The target is a bacterial ATPase.

Target sequence: MSTVNYKEKAIDPQGFFVIADPRTFLAFALAGLPGGGAETPEEARRLLAQAQGRPEVGLILITQRLARQVQAEVDAAREAGMPPLIVEIPDMTGAVEGAQPLMERLRAVMGVPRG

Starting binder: DDDDDDEIVEEIRKILSSDEADTLGDPKADEIFESAARLLRSKRRPNSPRRRRMFNKALDILRRMRKAGKATGDPDPPFVNQVFLAILEALLAA

Modelled complex:
Amino acid sequence: MSTVNYKEKAIDPQGFFVIADPRTFLAFALAGLPGGGAETPEEARRLLAQAQGRPEVGLILITQRLARQVQAEVDAAREAGMPPLIVEIPDMTGAVEGAQPLMERLRAVMGVPRG
Amino acid sequence: DDDDDDEIVEEIRKILSSDEADTLGDPKADEIFESAARLLRSKRRPNSPRRRRMFNKALDILRRMRKAGKATGDPDPPFVNQVFLAILEALLAA
Repeated sequence: MSTVNYKEKAIDPQGFFVIADPRTFLAFALAGLPGGGAETPEEARRLLAQAQGRPEVGLILITQRLARQVQAEVDAAREAGMPPLIVEIPDMTGAVEGAQPLMERLRAVMGVPRG
Repeated sequence: DDDDDDEIVEEIRKILSSDEADTLGDPKADEIFESAARLLRSKRRPNSPRRRRMFNKALDILRRMRKAGKATGDPDPPFVNQVFLAILEALLAA
């Protein structure tokens, strides 16, 4: 109890936080995930800062379109090498132009050539 | 080094290498989800307890979203599958 519980809370945060356009965010909010809807880069930046300031947040879900609008902040957070882990997801309008397909990225991580 | 872990990894690789993986239906997505859950529960990989806990939380949430999507049409299953794959990719890379 003491070693696992204290380390999980202080060192191993498990909470999720969603940053997405309002429609996409609603789907996650209905599933019980915290976060916020953003229609502008400024709103996305503010939510990203909020997520990074919350010690329980271990994973940020941010839509690719918003992530591109605040790429400098996303890159900086990833370079810090600390939780939370930032995961770029598609929104309900699909993947952004030029992004590597998600299945291809998963195949690369698993060492699986495209069949 | 557990034989079950090696089998799970190969199962995921086989699924991912098939042409059907690009068109993910519920049965194929379910196979990937369950195999990844077993792999992330394994003590074989570094940081697996953290990844396992986060993945279990993600799986519960995504199951709720898949259930709602099947009942109402929103969010639709392909969107939910893509969110799961993004989380899985990030957790396996971390």

Nothing here was measured in a lab: the structures and the effect of every mutation are computed predictions.

Applied to the starting binder, our baseline, p.Leu24Trp + p.Leu39Tyr + p.Arg50Val is predicted to be detrimental to binding. Loop residue Leu24 rests against target Met103, and Leu39 in helix 3 grazes target Met110, but neither aromatic replacement keeps a steady contact. In helix 4, the short, uncharged Val50 cannot reproduce the arginine's salt bridge to target Asp12. Any of these losses could contribute.

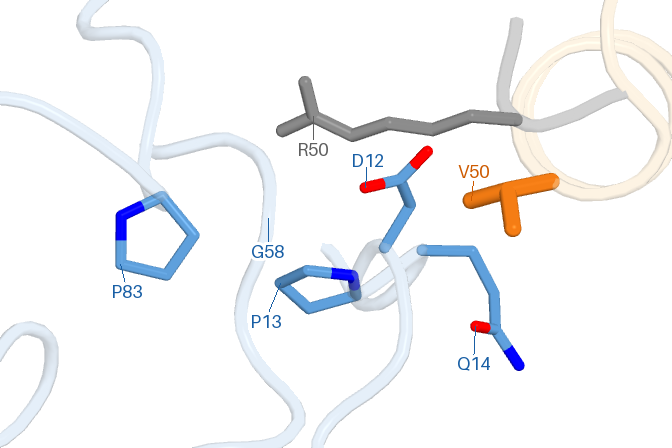
The p.Arg50Val site with target Asp12, Pro13 and Gln14, showing the old side chain in gray, the new one in orange and target residues in blue. The close-ups each come from a single predicted structure, whose polar contacts are dashed; the text counts only contacts that most of the models share.

Carrying p.Phe79His, the binder is predicted to bind worse than the baseline. Phe79 in helix 5 lies against target Thr24, Phe28, Pro90, Asp91 and Met92. Histidine only brushes the target loop from Pro90 to Gly94, and binder Pro75 also loses target Ala27. A smaller, more polar ring seems a poor match for this largely hydrophobic patch.

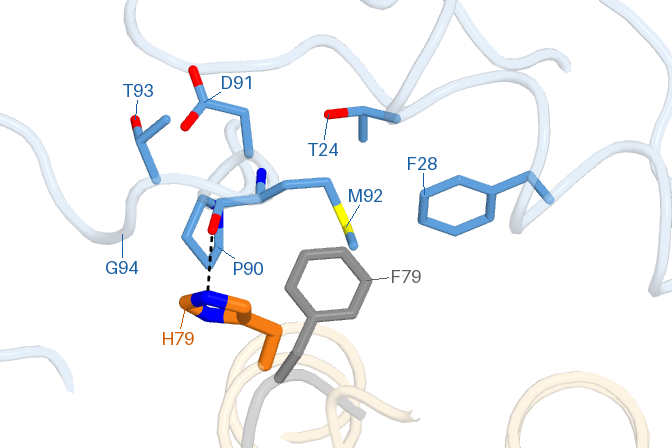
Close-up of p.Phe79His among target Thr24, Phe28 and Pro90 to Gly94.

The p.Asp22Ala + p.Arg50Met + p.Leu92Lys mutant's predicted affinity sinks below the baseline. Ala22 in helix 2 gives up a salt bridge to target Arg107, while Met50 still touches target Asp12 but has no charge to pair with it. Lys92 in helix 5 drops the leucine's hydrophobic contact with target Met110. Binder Leu88 and Glu89 lose contacts too, so no single cause stands out.

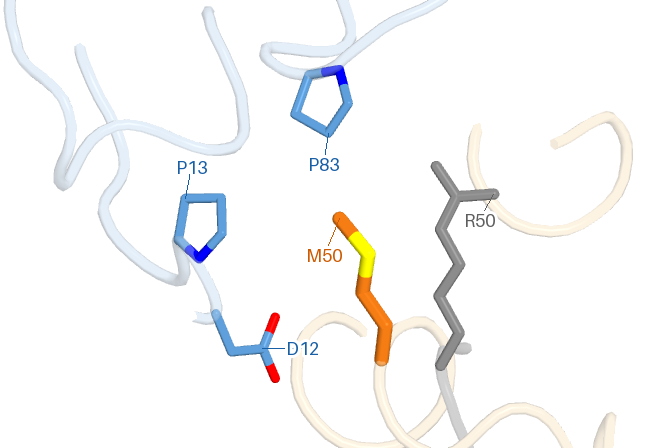
The p.Arg50Met site with target Asp12, Pro13 and Pro83, the old binder overlaid on the new pose.

Introducing p.Ala86Tyr into the binder raises its predicted affinity. Ala86 in helix 5 is barely within reach of the target. Tyrosine hydrogen-bonds to target Gln64 and settles against target Pro90, Leu102 and Arg105, while binder Leu92 gains target Val109. The likely lesson is that a small residue facing unused space can be worth enlarging, especially when a polar partner awaits the new side chain. This mutant becomes the baseline.

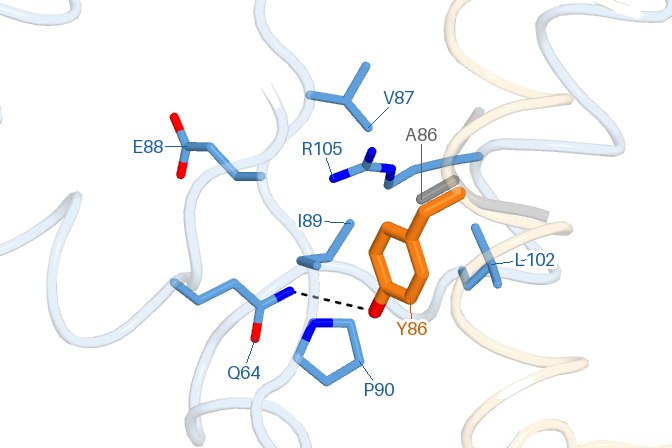
Close-up of p.Ala86Tyr with target Gln64, Pro90, Leu102 and Arg105.

Here p.Ala21Asn + p.Arg50Glu + p.Glu89Met lowers predicted binding. Binder position 21 has no steady contact in either form. Glu50 puts a negative charge beside target Asp12, turning attraction into probable repulsion. Met89 in helix 5 keeps hydrophobic contacts but forfeits the glutamate's salt bridge to target Arg105. Both charge changes are plausible causes, though helix 1 also loses contacts as others form elsewhere.

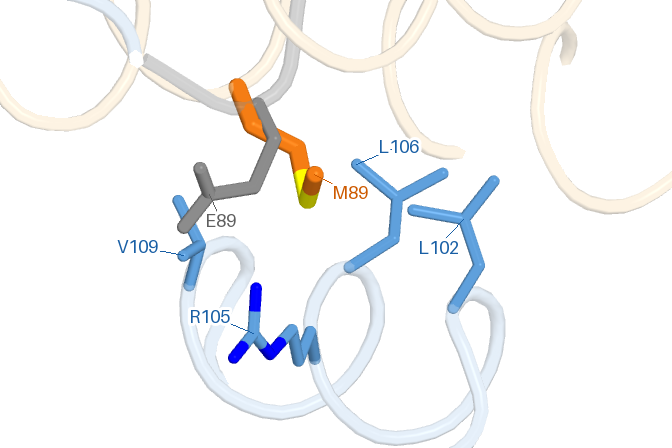
The p.Glu89Met site beside target Leu102, Arg105, Leu106 and Val109.

With p.Phe79Leu, the binder is expected to attach less firmly. Leucine reaches target Pro90 and Met92 but lets go of Phe28 and Asp91, and the salt bridge from binder Arg50 also disappears. Taken with the histidine result, this suggests that the site needs a broad, nonpolar ring, since neither hydrophobicity nor aromaticity alone suffices.

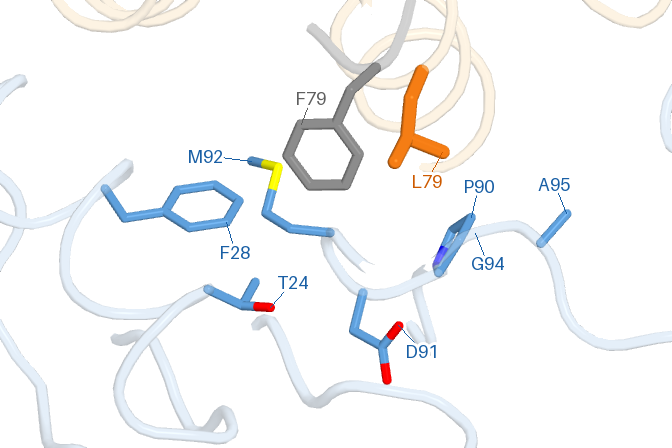
Close-up of p.Phe79Leu with target Phe28, Pro90, Asp91 and Met92.

The mutation p.Arg53Gln is predicted to be neutral for binding. Arg53 in helix 4 forms a salt bridge with target Asp12 and leans on target Gln14. Glutamine loses the bridge but stays against Gln14 and hydrogen-bonds to it. One polar interaction may compensate for the other, or the bridge may be worth little. The baseline stays as it is.

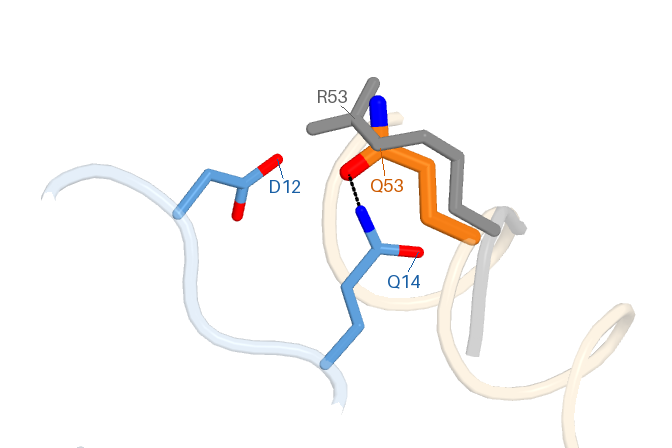
The p.Arg53Gln site with target Asp12 and Gln14.

Carrying p.Arg13Gln + p.Arg53Glu + p.Lys57Glu, the binder is predicted to bind about as well as the baseline. Gln13 in helix 1 removes a positive charge near target Arg107 and now rests against that residue. In helix 4, Glu53 keeps target Gln14 and Glu57 keeps target Phe16, but binder positions 50 and 53 both lose their bridges to target Asp12. Relieved repulsion may offset those losses, or these charges may matter little. The mutations are not kept.

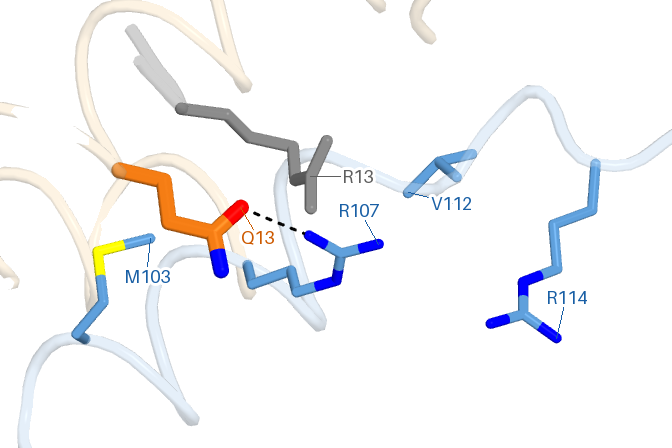
Close-up of p.Arg13Gln with target Met103, Arg107, Val112 and Arg114.

The p.Gln82Pro mutant's computed affinity falls below the baseline. Gln82 in helix 5 lies against target Pro90, whereas proline makes no steady contact. Proline also lacks the backbone hydrogen-bond donor that a helix relies on. Some distortion would fit the reshuffling along this helix, where Phe79 and Val83 gain contacts while Glu89 and Ala90 lose them.

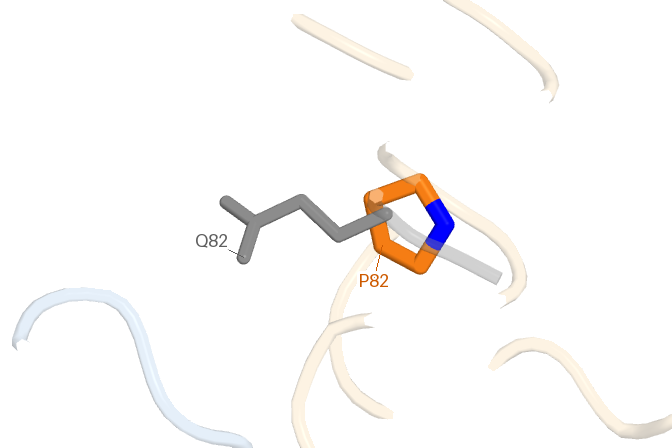
The p.Gln82Pro site, with the old binder overlaid on the new pose and no target residue close enough to draw.

Introducing p.Val9Leu + p.Met54Leu + p.Ala93Lys increases the binder's predicted affinity. In helix 4, position 54 moves from target Gly58 and Leu59 to target Gln14, adding a backbone hydrogen bond. Leu9 loses the valine's contacts with target Met110 and Val112, Lys93 loses the alanine's with target Val109, and binder Ile12, Arg13 and Leu16 shed contacts too. The new hydrogen bond may help, but the contacts do not readily explain the gain. All three mutations enter the baseline.

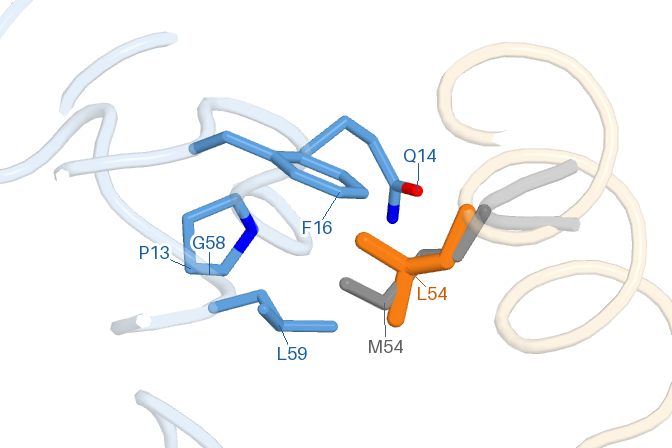
Close-up of p.Met54Leu with target Gln14, Phe16, Gly58 and Leu59.

Here p.Arg50Phe + p.Met65Ser + p.Ile87Val reduces predicted binding. Phe50 trades the salt bridge to target Asp12 for contacts with target Pro13, Gly58 and Pro83. Ser65 in helix 4 is too short to cover target Ala27 and Phe28 as methionine does, and Val87 in helix 5 only skims target Leu61, the isoleucine's partner. The pose shifts, perhaps because two hydrophobic supports shrink at once.

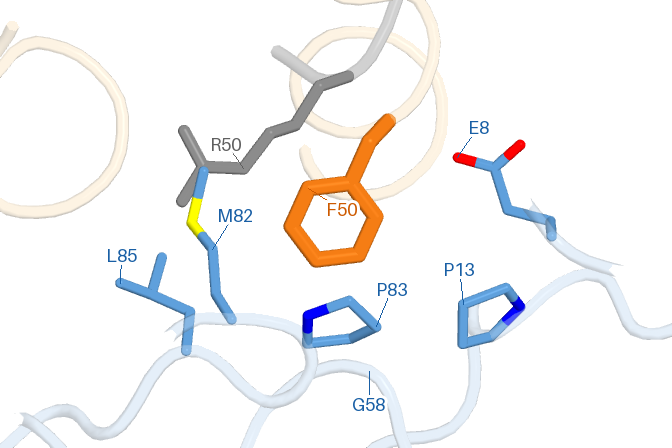
The p.Arg50Phe site with target Pro13, Gly58 and Pro83, the old binder overlaid on the new pose.

With p.Gly69Leu, the binder is expected to hold the target less firmly. Gly69 in helix 4 has no steady target contact, and leucine just brushes target Leu30. The binder repositions and picks up contacts through Leu39, Met65 and Ala68, so the new contacts do not explain the decline. Glycine may permit a local backbone shape that leucine disfavors.

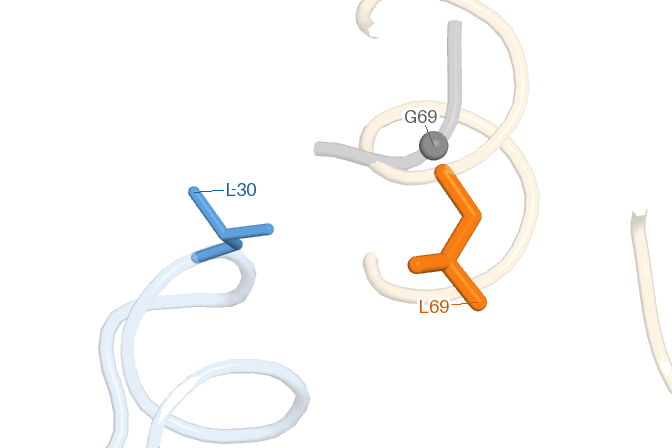
Close-up of p.Gly69Leu near target Leu30, the old binder overlaid on the new pose.

Applied to this baseline, p.Met65Leu is predicted to harm binding. Leucine keeps target Phe28 but exchanges Ala27 for Ala31, and the pose shifts, bringing binder Leu85 and Tyr86 against target Leu102. Even this conservative swap has a cost. Methionine's long, flexible chain probably fits the target helix better than branched leucine or the short serine tried earlier.

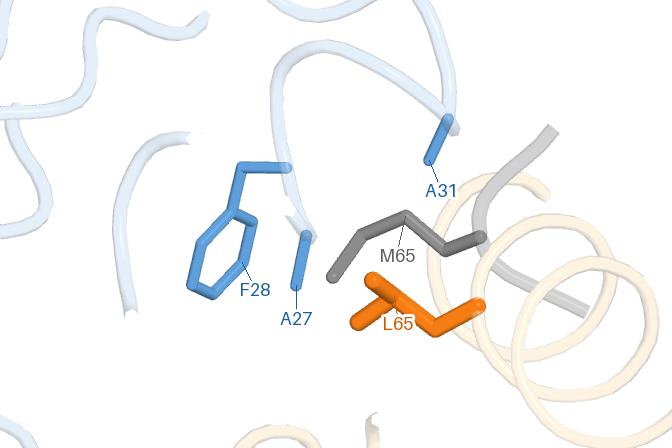
The p.Met65Leu site with target Ala27, Phe28 and Ala31.

Carrying p.Leu91Phe, the binder is modelled to bind worse than the baseline. Leu91 in helix 5 only grazes target Leu85, while phenylalanine presses against both Leu59 and Leu85 on the target. However, the binder moves, and despite some gains in helix 4, its Tyr86 loses the hydrogen bond to target Gln64. Filling one spot apparently disturbs a better arrangement elsewhere.

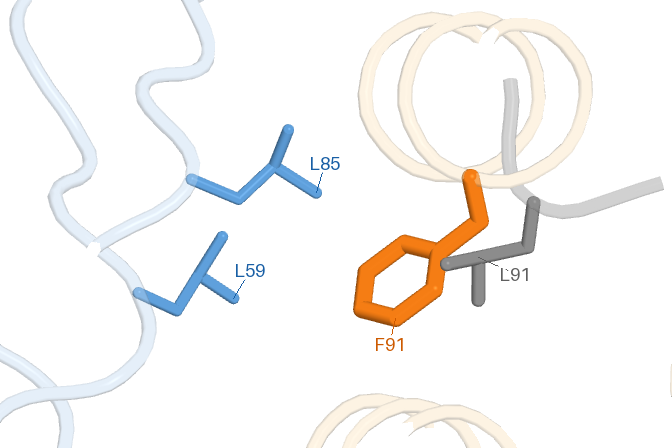
Close-up of p.Leu91Phe with target Leu59 and Leu85, the old binder overlaid on the new pose.

The p.Asp74Glu + p.Val83Thr + p.Leu88Val mutant's predicted affinity rises above the baseline. Loop residue Glu74 keeps the aspartate's salt bridge to target Arg23 and its contact with target Met92. In helix 5, Thr83 sits against target Phe28 and Ile89 just as the similarly shaped valine does, and position 88 has no steady contact before or after. The unchanged partners leave the gain unexplained, though glutamate's extra reach might ease the salt bridge. All three mutations are carried forward.

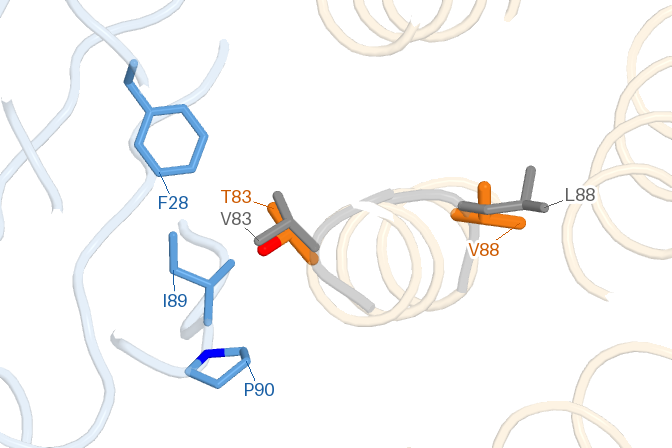
The p.Val83Thr and p.Leu88Val sites with target Phe28, Ile89 and Pro90.

Introducing p.Ile61Trp + p.Glu74Trp + p.Phe79Leu sharply lowers predicted affinity. Trp61 in helix 4 keeps target Leu33 but swaps Phe16 for Phe28. Trp74 spreads over target Leu26, Ala27, Leu30 and Met92 at the expense of the bridge to Arg23. Leu79, already unfavorable alone, again loses target Phe28, as does binder Met65 in the shifted pose. Two bulky rings may crowd this region, but their effects cannot be separated.

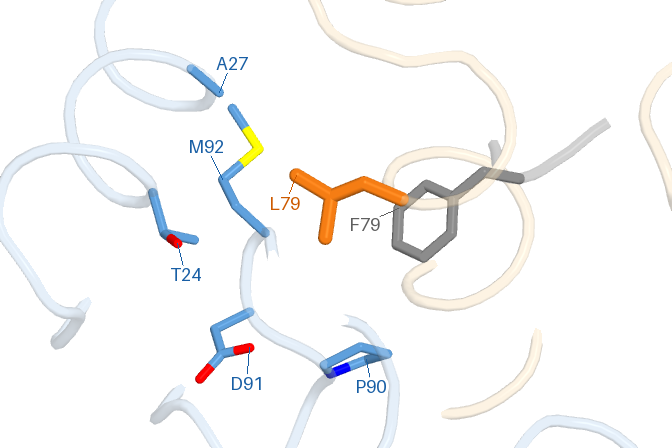
Close-up of p.Phe79Leu with target Thr24, Ala27 and Pro90 to Met92, the old binder overlaid on the new pose.

Here p.Pro46Ile + p.Glu74Gln + p.Leu91Val greatly weakens predicted binding. Binder loop position 46 makes no steady contact either way, and Val91, like leucine, only skims target Leu59 and Leu85. Uncharged Gln74 loses both target Arg23 and Met92, and as the pose shifts, binder Met65 leaves target Ala27. Both large declines remove the acid at position 74, which suggests that it matters, although losing Pro46 could also alter the binder's shape.

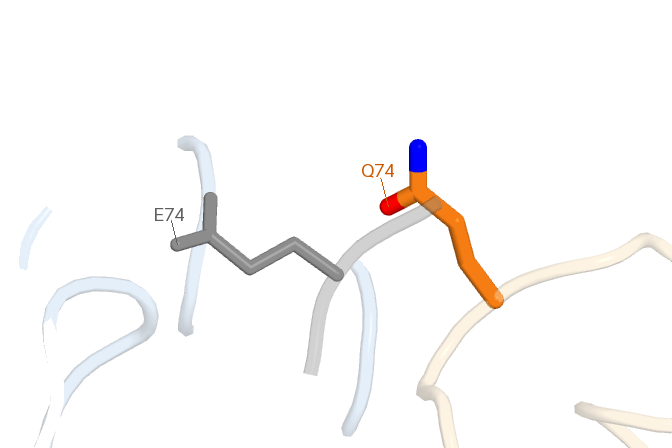
The p.Glu74Gln site, with the old binder overlaid on the new pose and no target residue close enough to draw.

The best design overall carries p.Val9Leu + p.Met54Leu + p.Asp74Glu + p.Val83Thr + p.Ala86Tyr + p.Leu88Val + p.Ala93Lys. It is predicted to bind far better than the starting binder, with a confidently modelled interface.

Final binder: DDDDDDEILEEIRKILSSDEADTLGDPKADEIFESAARLLRSKRRPNSPRRRRLFNKALDILRRMRKAGKATGEPDPPFVNQTFLYIVEALLKA

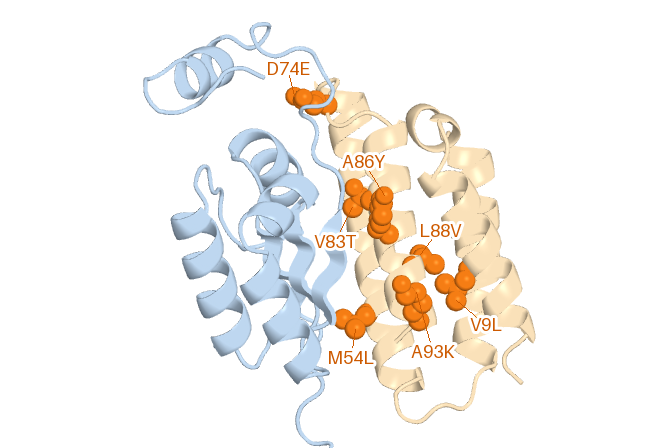
The whole final complex, with the target in pale blue, the binder in pale orange and side chains that differ from the start as orange spheres.

For this target, the predictions favor an interface carried by binder helices 4 and 5 and the loop between them. The best-supported choices, each tested alone, are phenylalanine at 79 against target Phe28 and Met92, methionine at 65 across target Ala27 and Phe28, and tyrosine at 86 reaching target Gln64 and Pro90. Around them, binder Ala58, Ile61, Pro75, Thr83, Ile87 and Ala90 supply small or medium side chains for a hydrophobic surface that includes target Phe16, Ala27, Leu33, Leu61, Val87 and Ile89.

Among the charges, the predictions favor an acid at binder position 74 facing target Arg23, though it was never changed alone. Every mutant replacing binder Arg50 fares worse, but always alongside other mutations, and its bridge to target Asp12 is not always present. Binder position 53 tolerates other polar residues, and the early contacts from helix 1 appear dispensable.

The predictions argue against shrinking position 79, replacing Met65 with a shorter or branched residue, putting proline at 82, or adding bulk at 69 or 91. Extra contacts that come with a shifted pose repeatedly accompany weaker predicted binding, so a larger side chain is most promising where it fits without moving the binder.